Interviewer: The target is a thioesterase from Pseudomonadota, possibly one domain of a longer protein.
Target sequence: MRRLSRIAETLEVDVAFHDVDMMGVVWHGQYLRYLENARWALMNRIGYGFEVILASGFVWPVIECHVRYVRPARFGDRLSVQASLVEWENRLAVNYLVADARTGERVARGRTVQVAVDRGSGAMQFASPPDFLRAVRKVLAGPTEPPA
Starting binder: MTAQELDDRLDDLLQPKDRVMWGGDEVKAERKGIEYYINVKTLEIEATGEDEDLKNIILQAIEEVQNQ

A model of the two together, with the target as the first chain:
Amino acid sequence: MRRLSRIAETLEVDVAFHDVDMMGVVWHGQYLRYLENARWALMNRIGYGFEVILASGFVWPVIECHVRYVRPARFGDRLSVQASLVEWENRLAVNYLVADARTGERVARGRTVQVAVDRGSGAMQFASPPDFLRAVRKVLAGPTEPPA
Amino acid sequence: MTAQELDDRLDDLLQPKDRVMWGGDEVKAERKGIEYYINVKTLEIEATGEDEDLKNIILQAIEEVQNQ
């Protein structure tokens, strides 16, 4: 069954003057902030947002971050930033697509990997916590349909 | 080959509006709502429709990555 892009969320962002360098091109590091905001929107959709994580007894540090830059974005552009949950059993892996909201053309692509760490012990978890997995599986299954 | 390697090569070959993503051993490529799913371990390809150009790009990418 197909699982990719079943759990995704998209934000639209106007490129601000402070996002760009003197040539009006988005600074490459600014994309990390766009990705993070989209990831939080994704986590909220899953029902595993900040307040749930805070109550869980785990923290979720980012352990890997990759970005490929396809074409520049400029001041005044409107971007769509999609975060898709692509792995969850042992790590929280999210893929990102940044596209020009008007043309649909790819601007940047990214990926982050996070791991659950027990807040009390500091132990990195090999398997993702059960509450996270239940939240993901609930979204995949739906009330009347199995995961795709 | 890895799903990331295939994804990276597809990103290079696809049209600007095409989509590609990967997770685990699976890559998804998409054009105008038509989706192709590739398993990099079995090389099985499943699709929700037909787009001959997209299919040919996928087959090209697989061949190129396998020959590296």
């Amino acid at each position: 069954m197909r699982r990719l892009s079943r759990i995704a969320e998209t934000l639209e962002v106007d490129v601000a003057f402070h996002d760009v360098d003197m040539m009006g091109v988005v600074w490459h590091g600014q994309y990390l902030r766009y990705l993070e905001n989209a990831r939080w929107a994704l986590m909220n959709r899953i029902g595993y947002g900040f307040e749930v994580i805070l109550a869980s007894g785990f923290v979720w540090p980012v352990i890997e971050c990759h970005v490929r830059y396809v074409r520049p974005a400029r001041f005044g552009d409107r971007l769509s930033v999609q975060a898709s949950l692509v792995e969850w059993e042992n790590r929280l892996a999210v893929n990102y697509l940044v596209a020009d909201a008007r043309t649909g053309e790819r601007v940047a692509r990214g990926r982050t990997v996070q791991v659950a760490v027990d807040r009390g012990s500091g132990a990195m978890q090999f398997a993702s916590p059960p509450d996270f997995l239940r939240a993901v599986r609930k979204v995949l299954a739906g009330p009347t349909e199995p995961p795709a | 080959m890895t799903a990331q390697e295939l994804d990276d090569r597809l990103d290079d070959l696809l049209q600007p509006k095409d989509r590609v993503m990967w997770g685990g051993d699976e890559v998804k490529a998409e054009r105008k709502g038509i989706e192709y799913y590739i398993n990099v371990k079995t090389l099985e390809i499943e699709a929700t429709g037909e787009d001959e150009d997209l299919k040919n790009i996928i087959l090209q990418a697989i061949e190129e990555v396998q020959n590296q």
Every structure and every binding outcome discussed here is computed, not measured in a laboratory.

Interviewer: The first variant carries two swaps, Q15G in a loop and E26L on strand 2. True or false: it binds the target less tightly than the starting design does.

Designer: False; it is predicted to bind more tightly, so both swaps carry forward. At position 15, the binder's backbone hydrogen-bonds to the target's R106 with either residue. Position 26 changes more: E26 touches only the target's L4, while L26 packs against M1, R2, R3 and L4. A likely reason is that a greasy side chain suits L4 better than a charged one. Nearby contacts shift too, with L14 gaining a backbone hydrogen bond to R106 and P16 losing one of its two, so the gain can't be pinned on either swap.

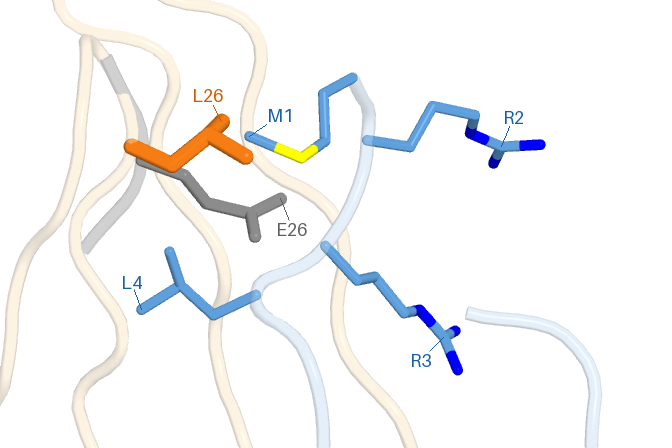
The E26L swap beside target residues M1, R2, R3 and L4, with the old side chain in gray, the new one in orange and the target in blue. These views use one predicted model apiece and draw its polar contacts as dashes; the text follows the consensus of the predictions, so the two can differ.

Interviewer: Next come E35T on strand 3 and E46A on strand 4. Please excuse the basic question, but what do they do to affinity for the target?

Designer: They reduce it, by a wide margin in the prediction, and both are dropped. In the best design so far, E35 forms a salt bridge with the target's R6, whereas E46 has no steady contact. The variant has no reliably modelled placement, so its new contacts can't be read. Threonine is uncharged and can't replace the salt bridge to R6, which may contribute. One lost salt bridge hardly explains so large a drop, though, and the pair isn't separated.

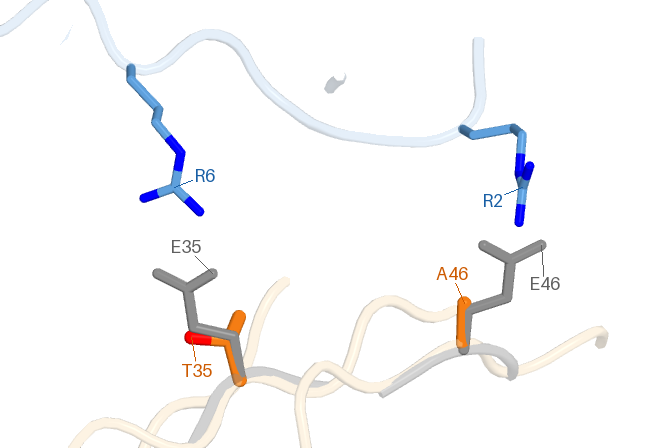
The E35T and E46A swaps near target residues R2 and R6.

Interviewer: Now three swaps: Q4D on helix 1, K17R in the loop after it, and V20I on strand 1. I hope you don't mind my asking, but do they reduce how well the binder holds onto the target?

Designer: No, the predicted hold becomes firmer, and all three are kept. K17 only packs against the target's E105. R17 keeps that packing, adds a salt bridge to E105, and its side chain hydrogen-bonds to the backbone of T103. At position 20 the backbone hydrogen bond to R109 stays, and the larger isoleucine also packs on R109. Position 4 has next to no contact before or after. Arginine's charge and several polar groups plausibly suit this spot, but the three swaps arrive together and share the credit.

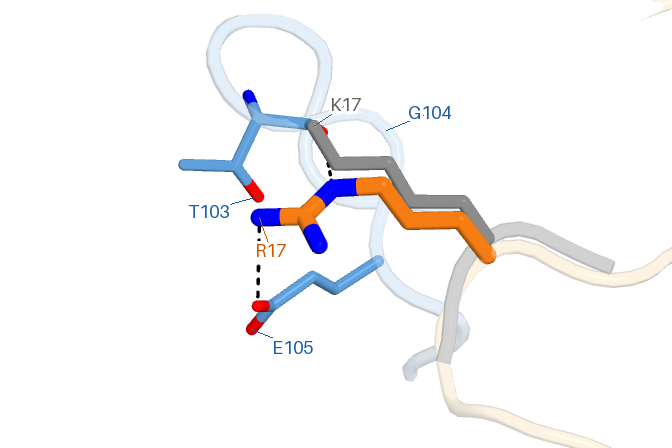
The K17R swap near target residues T103, G104 and E105.

Interviewer: The next variant has M21G on strand 1 and K28V on strand 2. Does that cost us anything in binding to the target?

Designer: Yes, a large predicted loss, so neither swap stays. M21 packs against the target's L4, S84 and N95, while K28 only grazes L4. With the variant, the model can't settle on a trustworthy complex. Glycine has no side chain to fill the space methionine occupies, which is a reasonable suspect. K28V can't be cleared, since it is never tried alone.

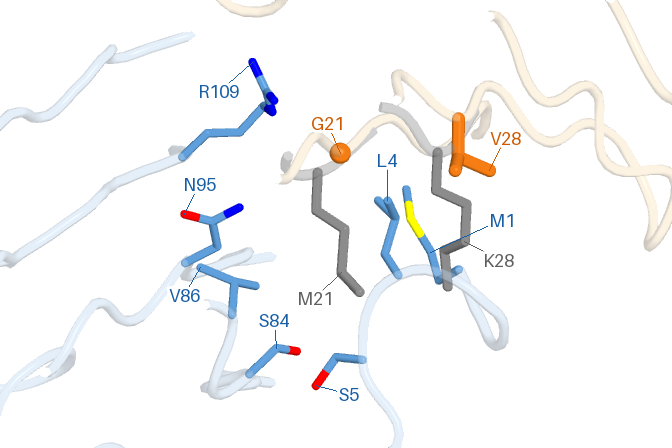
The M21G and K28V swaps among target residues M1, L4, S5, S84, V86, N95 and R109.

Interviewer: Then R19Y and W22F on strand 1, with V27I on strand 2. Would this variant hurt the binder's grip on the target?

Designer: Yes, it is expected to weaken binding severely, and the best design so far stands. There, R19 packs on the target's L97 and its side chain hydrogen-bonds to the backbone of G104. W22 packs on R111, and its backbone hydrogen-bonds to N95 and R111. V27 has only a slight contact with L4. No dependable arrangement emerges for the variant. Both strand 1 swaps alter side chains that touch the target: tyrosine lacks arginine's charge, and phenylalanine is smaller than tryptophan. Either could matter, and the prediction doesn't say which.

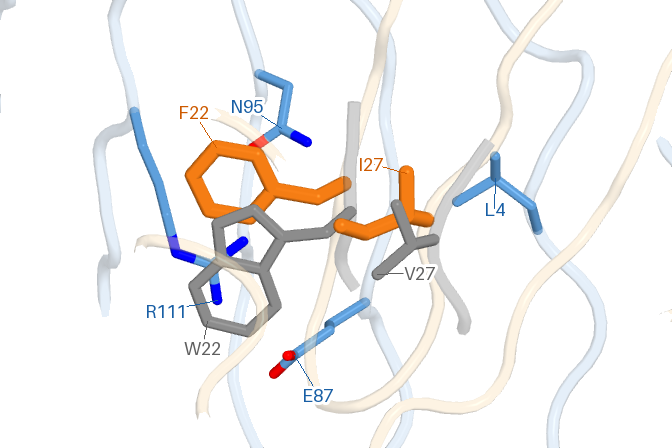
The W22F and V27I swaps near target residues L4, E87, N95 and R111.

Interviewer: R19Y returns, this time with E46Q on strand 4. True or false: this variant binds the target less tightly than the best design so far does.

Designer: True, it is predicted to bind far less tightly, and both swaps are set aside. R19 has the same contacts with L97 and G104 as before. E46 is now engaged, packing on the target's M1 and forming a salt bridge with R3. Glutamine is close to glutamate in size but carries no charge, so it can't keep that salt bridge. The variant's own contacts remain unknown, and the blame can't be divided between the positions.

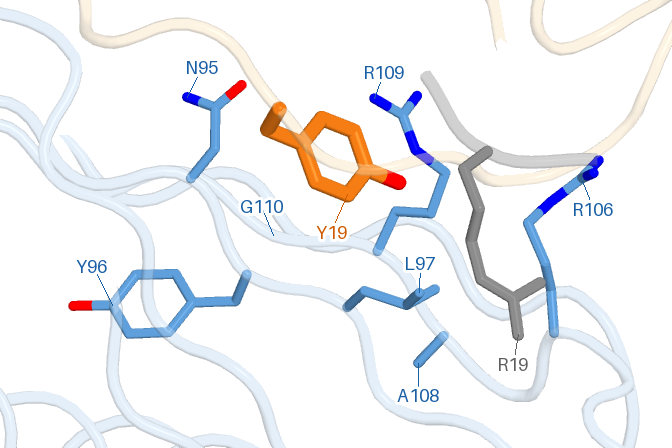
The R19Y swap near target residues N95, Y96, L97, R106, A108, R109 and G110.

Interviewer: Please excuse another basic question, but what do D11R on helix 1 and E46R on strand 4 do to affinity for the target?

Designer: They reduce it greatly, according to the prediction, and neither is adopted. D11 faces a cluster of the target's arginines: it forms salt bridges with R68, R106 and R109, packs on R68, and its backbone hydrogen-bonds to R106. E46 pairs with R3. Both swaps put a positive charge where a negative one meets arginine, so repulsion is the natural inference. No confident complex results, and the two reversals aren't tested apart.

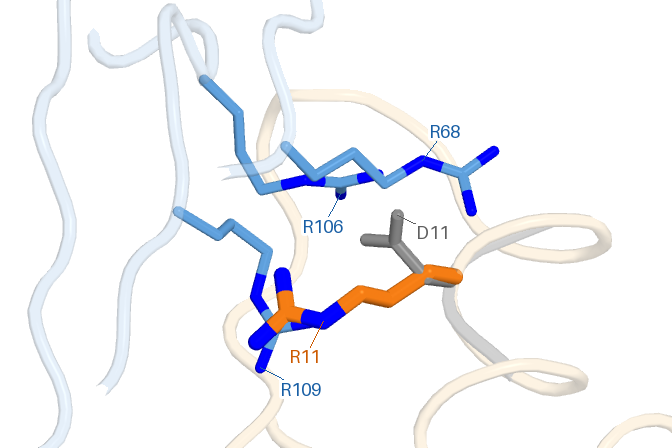
The D11R swap facing target residues R68, R106 and R109.

Interviewer: Now D8Q on helix 1 and R19F on strand 1. I hope you don't mind my asking, but do they reduce how well the binder holds onto the target?

Designer: Yes, the predicted hold is much reduced, and the best design so far is unchanged. D8 has only a marginal contact with the target's R68 at this stage, while R19 has its packing on L97 and its side-chain hydrogen bond to the backbone of G104. Phenylalanine can pack, but it has no polar group to make that hydrogen bond. That makes R19F the more obvious suspect, though D8Q also removes a negative charge near an arginine. The model offers no reliable pose to settle it.

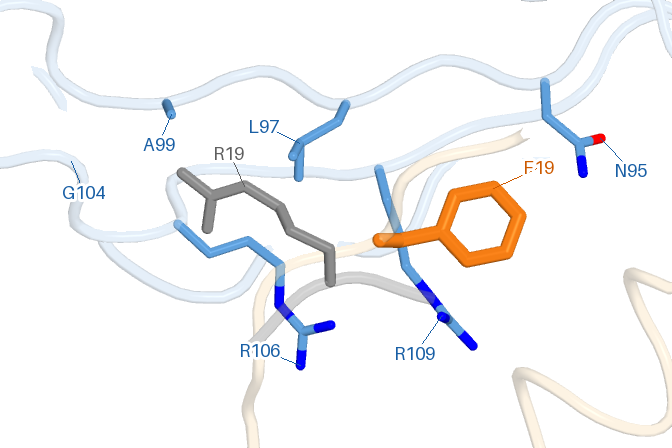
The R19F swap near target residues N95, L97, A99, G104, R106 and R109.

Interviewer: Two loop positions next, D18Y and G24R. Does this variant cost us anything in binding to the target?

Designer: Yes, binding is predicted to drop sharply, and both swaps are discarded. Both positions meet the target through the binder's backbone: D18 hydrogen-bonds to R106, and G24 to E87. Those bonds don't depend directly on the side chain, so the contacts alone don't explain the loss. Both replacements are far bulkier, and crowding is one possibility. The variant can't be placed with confidence, so that stays a guess.

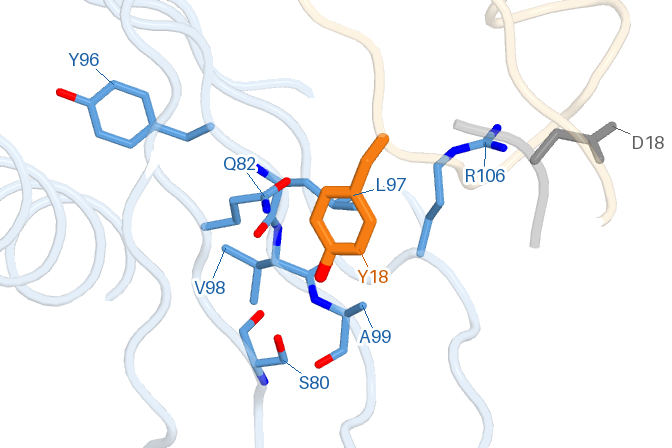
The D18Y swap near target residues S80, Q82, Y96, L97, V98, A99 and R106.

Interviewer: Three swaps now: P16V in the loop after helix 1, with E44H and I45L on strand 4. Would this variant hurt the binder's grip on the target?

Designer: Yes, the modelled grip weakens badly, and nothing carries forward. P16 packs on the target's E105 and shares a backbone-to-backbone hydrogen bond with R106. E44 only brushes M1, and I45 has no steady contact. P16 therefore has the most to lose, and valine lacks proline's rigid ring, which may matter in a loop. With no dependable pose and three simultaneous swaps, that is only a lead.

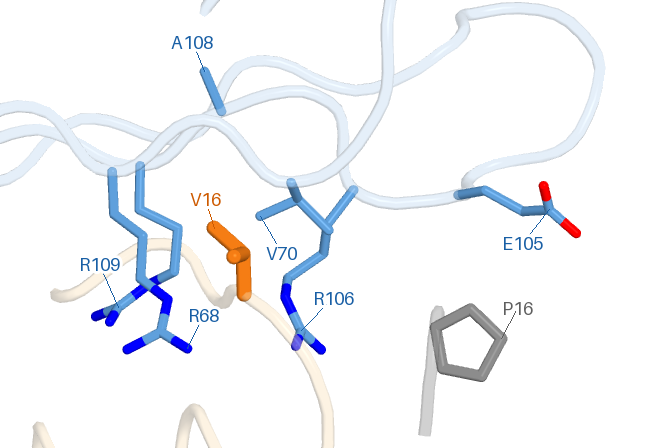
The P16V swap near target residues R68, V70, E105, R106, A108 and R109.

Interviewer: Back to strand 1, with M21S and W22T together. True or false: the variant binds the target less tightly than the best design so far does.

Designer: True, and the predicted difference is large, so M21 and W22 both stay. M21 packs on the target's L4, S84 and N95; W22 packs on R111 and hydrogen-bonds through its backbone to N95 and R111. Serine and threonine are much smaller and more polar, so lost packing is a fair inference. How the variant would sit is unclear, and neither swap is isolated.

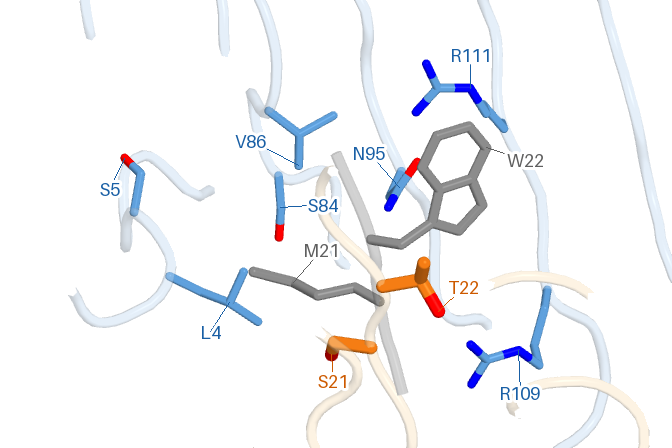
The M21S and W22T swaps among target residues L4, S5, S84, V86, N95, R109 and R111.

Interviewer: Please excuse the repetition, but what does R19Y do to affinity for the target when it is paired with E46K?

Designer: The pair lowers it heavily in the prediction, and both are rejected. R19's contacts with L97 and G104 are again at stake, as is E46's salt bridge with the target's R3. Lysine reverses the charge facing R3, so repulsion there is plausible. Once more the computed complex is too uncertain to show new contacts, and R19Y still hasn't been seen alone.

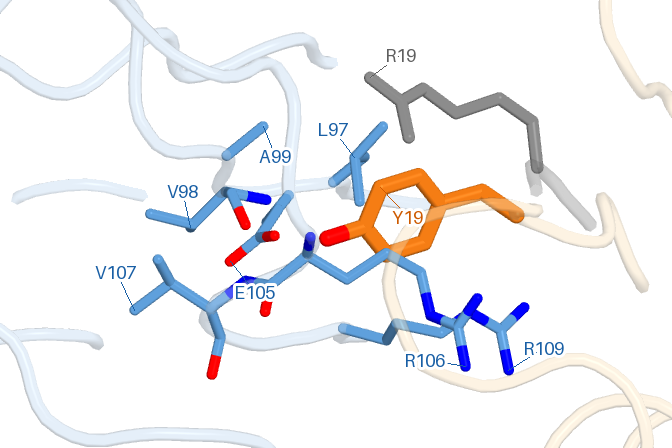
The R19Y swap near target residues L97, V98, A99, E105, R106, V107 and R109.

Interviewer: R19P on strand 1 comes with L59K on helix 2. I hope you don't mind my asking, but do they reduce how well the binder holds onto the target?

Designer: Yes, the hold is predicted to fall far, and the best design so far remains. L59 has no steady contact with the target, so any effect from it would be indirect. R19 does touch the target, and proline can supply neither arginine's charge nor its side-chain hydrogen bond to G104's backbone. Proline also tends to disrupt strands. Those points make R19P suspect, without clearing L59K.

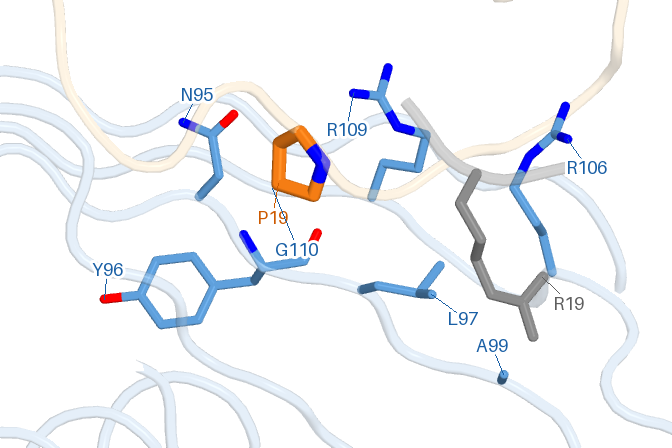
The R19P swap near target residues N95, Y96, L97, A99, R106, R109 and G110.

Interviewer: Next, G24D and T48D, both in loops. Does this variant cost us anything in binding to the target?

Designer: Yes, a great deal of predicted binding is lost, and both swaps are left out. G24's backbone hydrogen-bonds to the target's E87, while T48 has just a faint contact with R3. Aspartate at 24 would bring a negative charge near negatively charged E87, a possible source of repulsion. But G24R fares badly too, in its own pairing, so charge can't be the whole story; any side chain at 24 may be unwelcome.

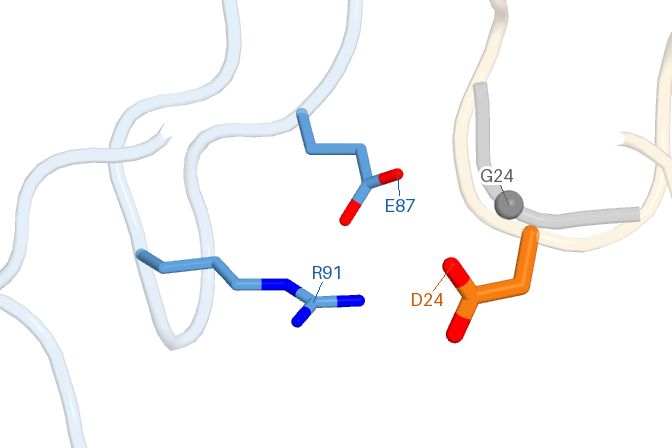
The G24D swap near target residues E87 and R91.

Interviewer: Three swaps again: D7Q on helix 1, M21H on strand 1 and E46L on strand 4. Would this variant hurt the binder's grip on the target?

Designer: Yes, it is expected to weaken binding greatly, and all three are dropped. D7 forms a salt bridge with the target's R109, M21 packs on L4, S84 and N95, and E46 pairs with R3 while packing on M1. Glutamine and leucine are uncharged, so neither can maintain its salt bridge. Histidine is more polar than methionine, a poorer match for L4. Any of these could contribute, and no trustworthy pose ranks them.

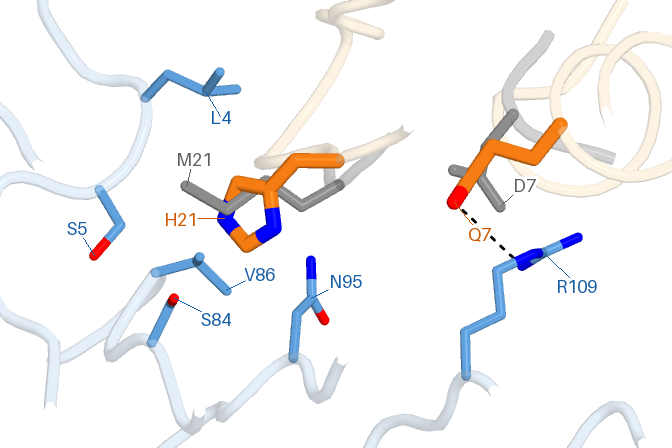
The D7Q and M21H swaps among target residues L4, S5, S84, V86, N95 and R109.

Interviewer: And D11E on helix 1 with N39D on strand 3. True or false: this variant binds the target less tightly than the best design so far does.

Designer: False; it is predicted to bind more tightly, and both swaps are kept. E11 retains the packing on the target's R68 and the salt bridges with R106 and R109, but the salt bridge with R68 and the backbone hydrogen bond to R106 disappear. Position 39 has only a fleeting contact with M1 either way. The listed contacts don't explain the gain. What they do show is that glutamate preserves the negative charge facing the arginines.

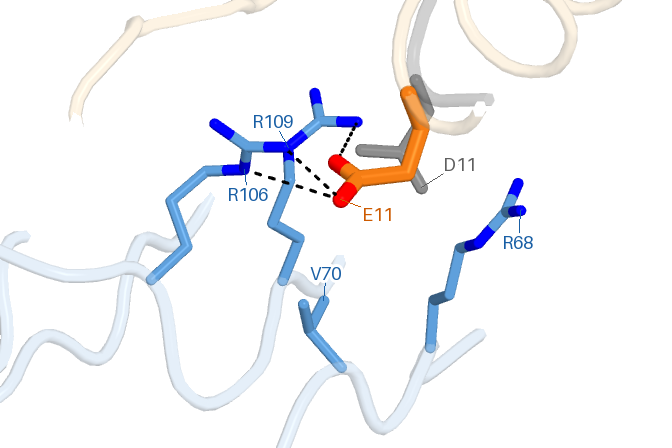
The D11E swap near target residues R68, V70, R106 and R109.

Interviewer: So which design finishes best?

Designer: This last one. It combines Q4D, D11E, Q15G, K17R, V20I, E26L and N39D, and is predicted to bind far better than the starting design.
Final design: MTADELDDRLEDLLGPRDRIMWGGDLVKAERKGIEYYIDVKTLEIEATGEDEDLKNIILQAIEEVQNQ

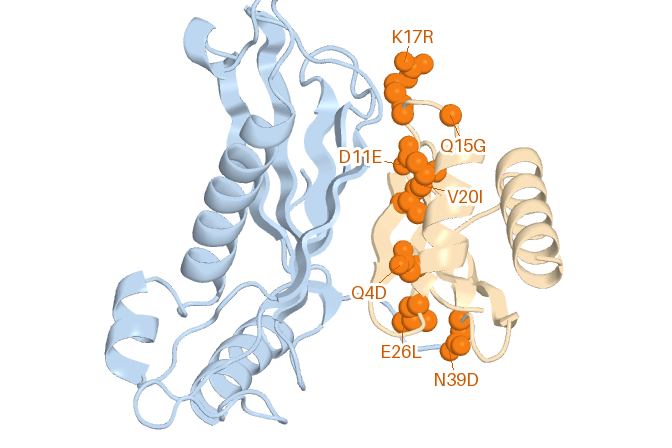
The whole final complex, with the target in pale blue, the binder in pale orange, and the side chains that differ from the start as orange spheres.

Interviewer: What does this target want from a binder?

Designer: The predictions favor negative charge on helix 1, where D7, D8, E11 and D12 meet the target's R68, R106 and R109. At 11, glutamate is accepted and arginine appears in a failed pair. E35 and E46 face the target's arginine-rich start; every replacement tried at 46 falls in a failing combination, whether neutral, greasy or positive.

In the loop, R17 suits E105, while P16 and D18 are best left alone. On strand 1, keep R19 for L97 and G104, a long greasy methionine at 21, and the broad tryptophan at 22. I20 and L26 favor greasy packing, and G24 seems best without a side chain. Avoid reversing charge opposite the arginines or shrinking M21 and W22. Since the swaps always come in groups, these are leanings, not proven rules for single positions.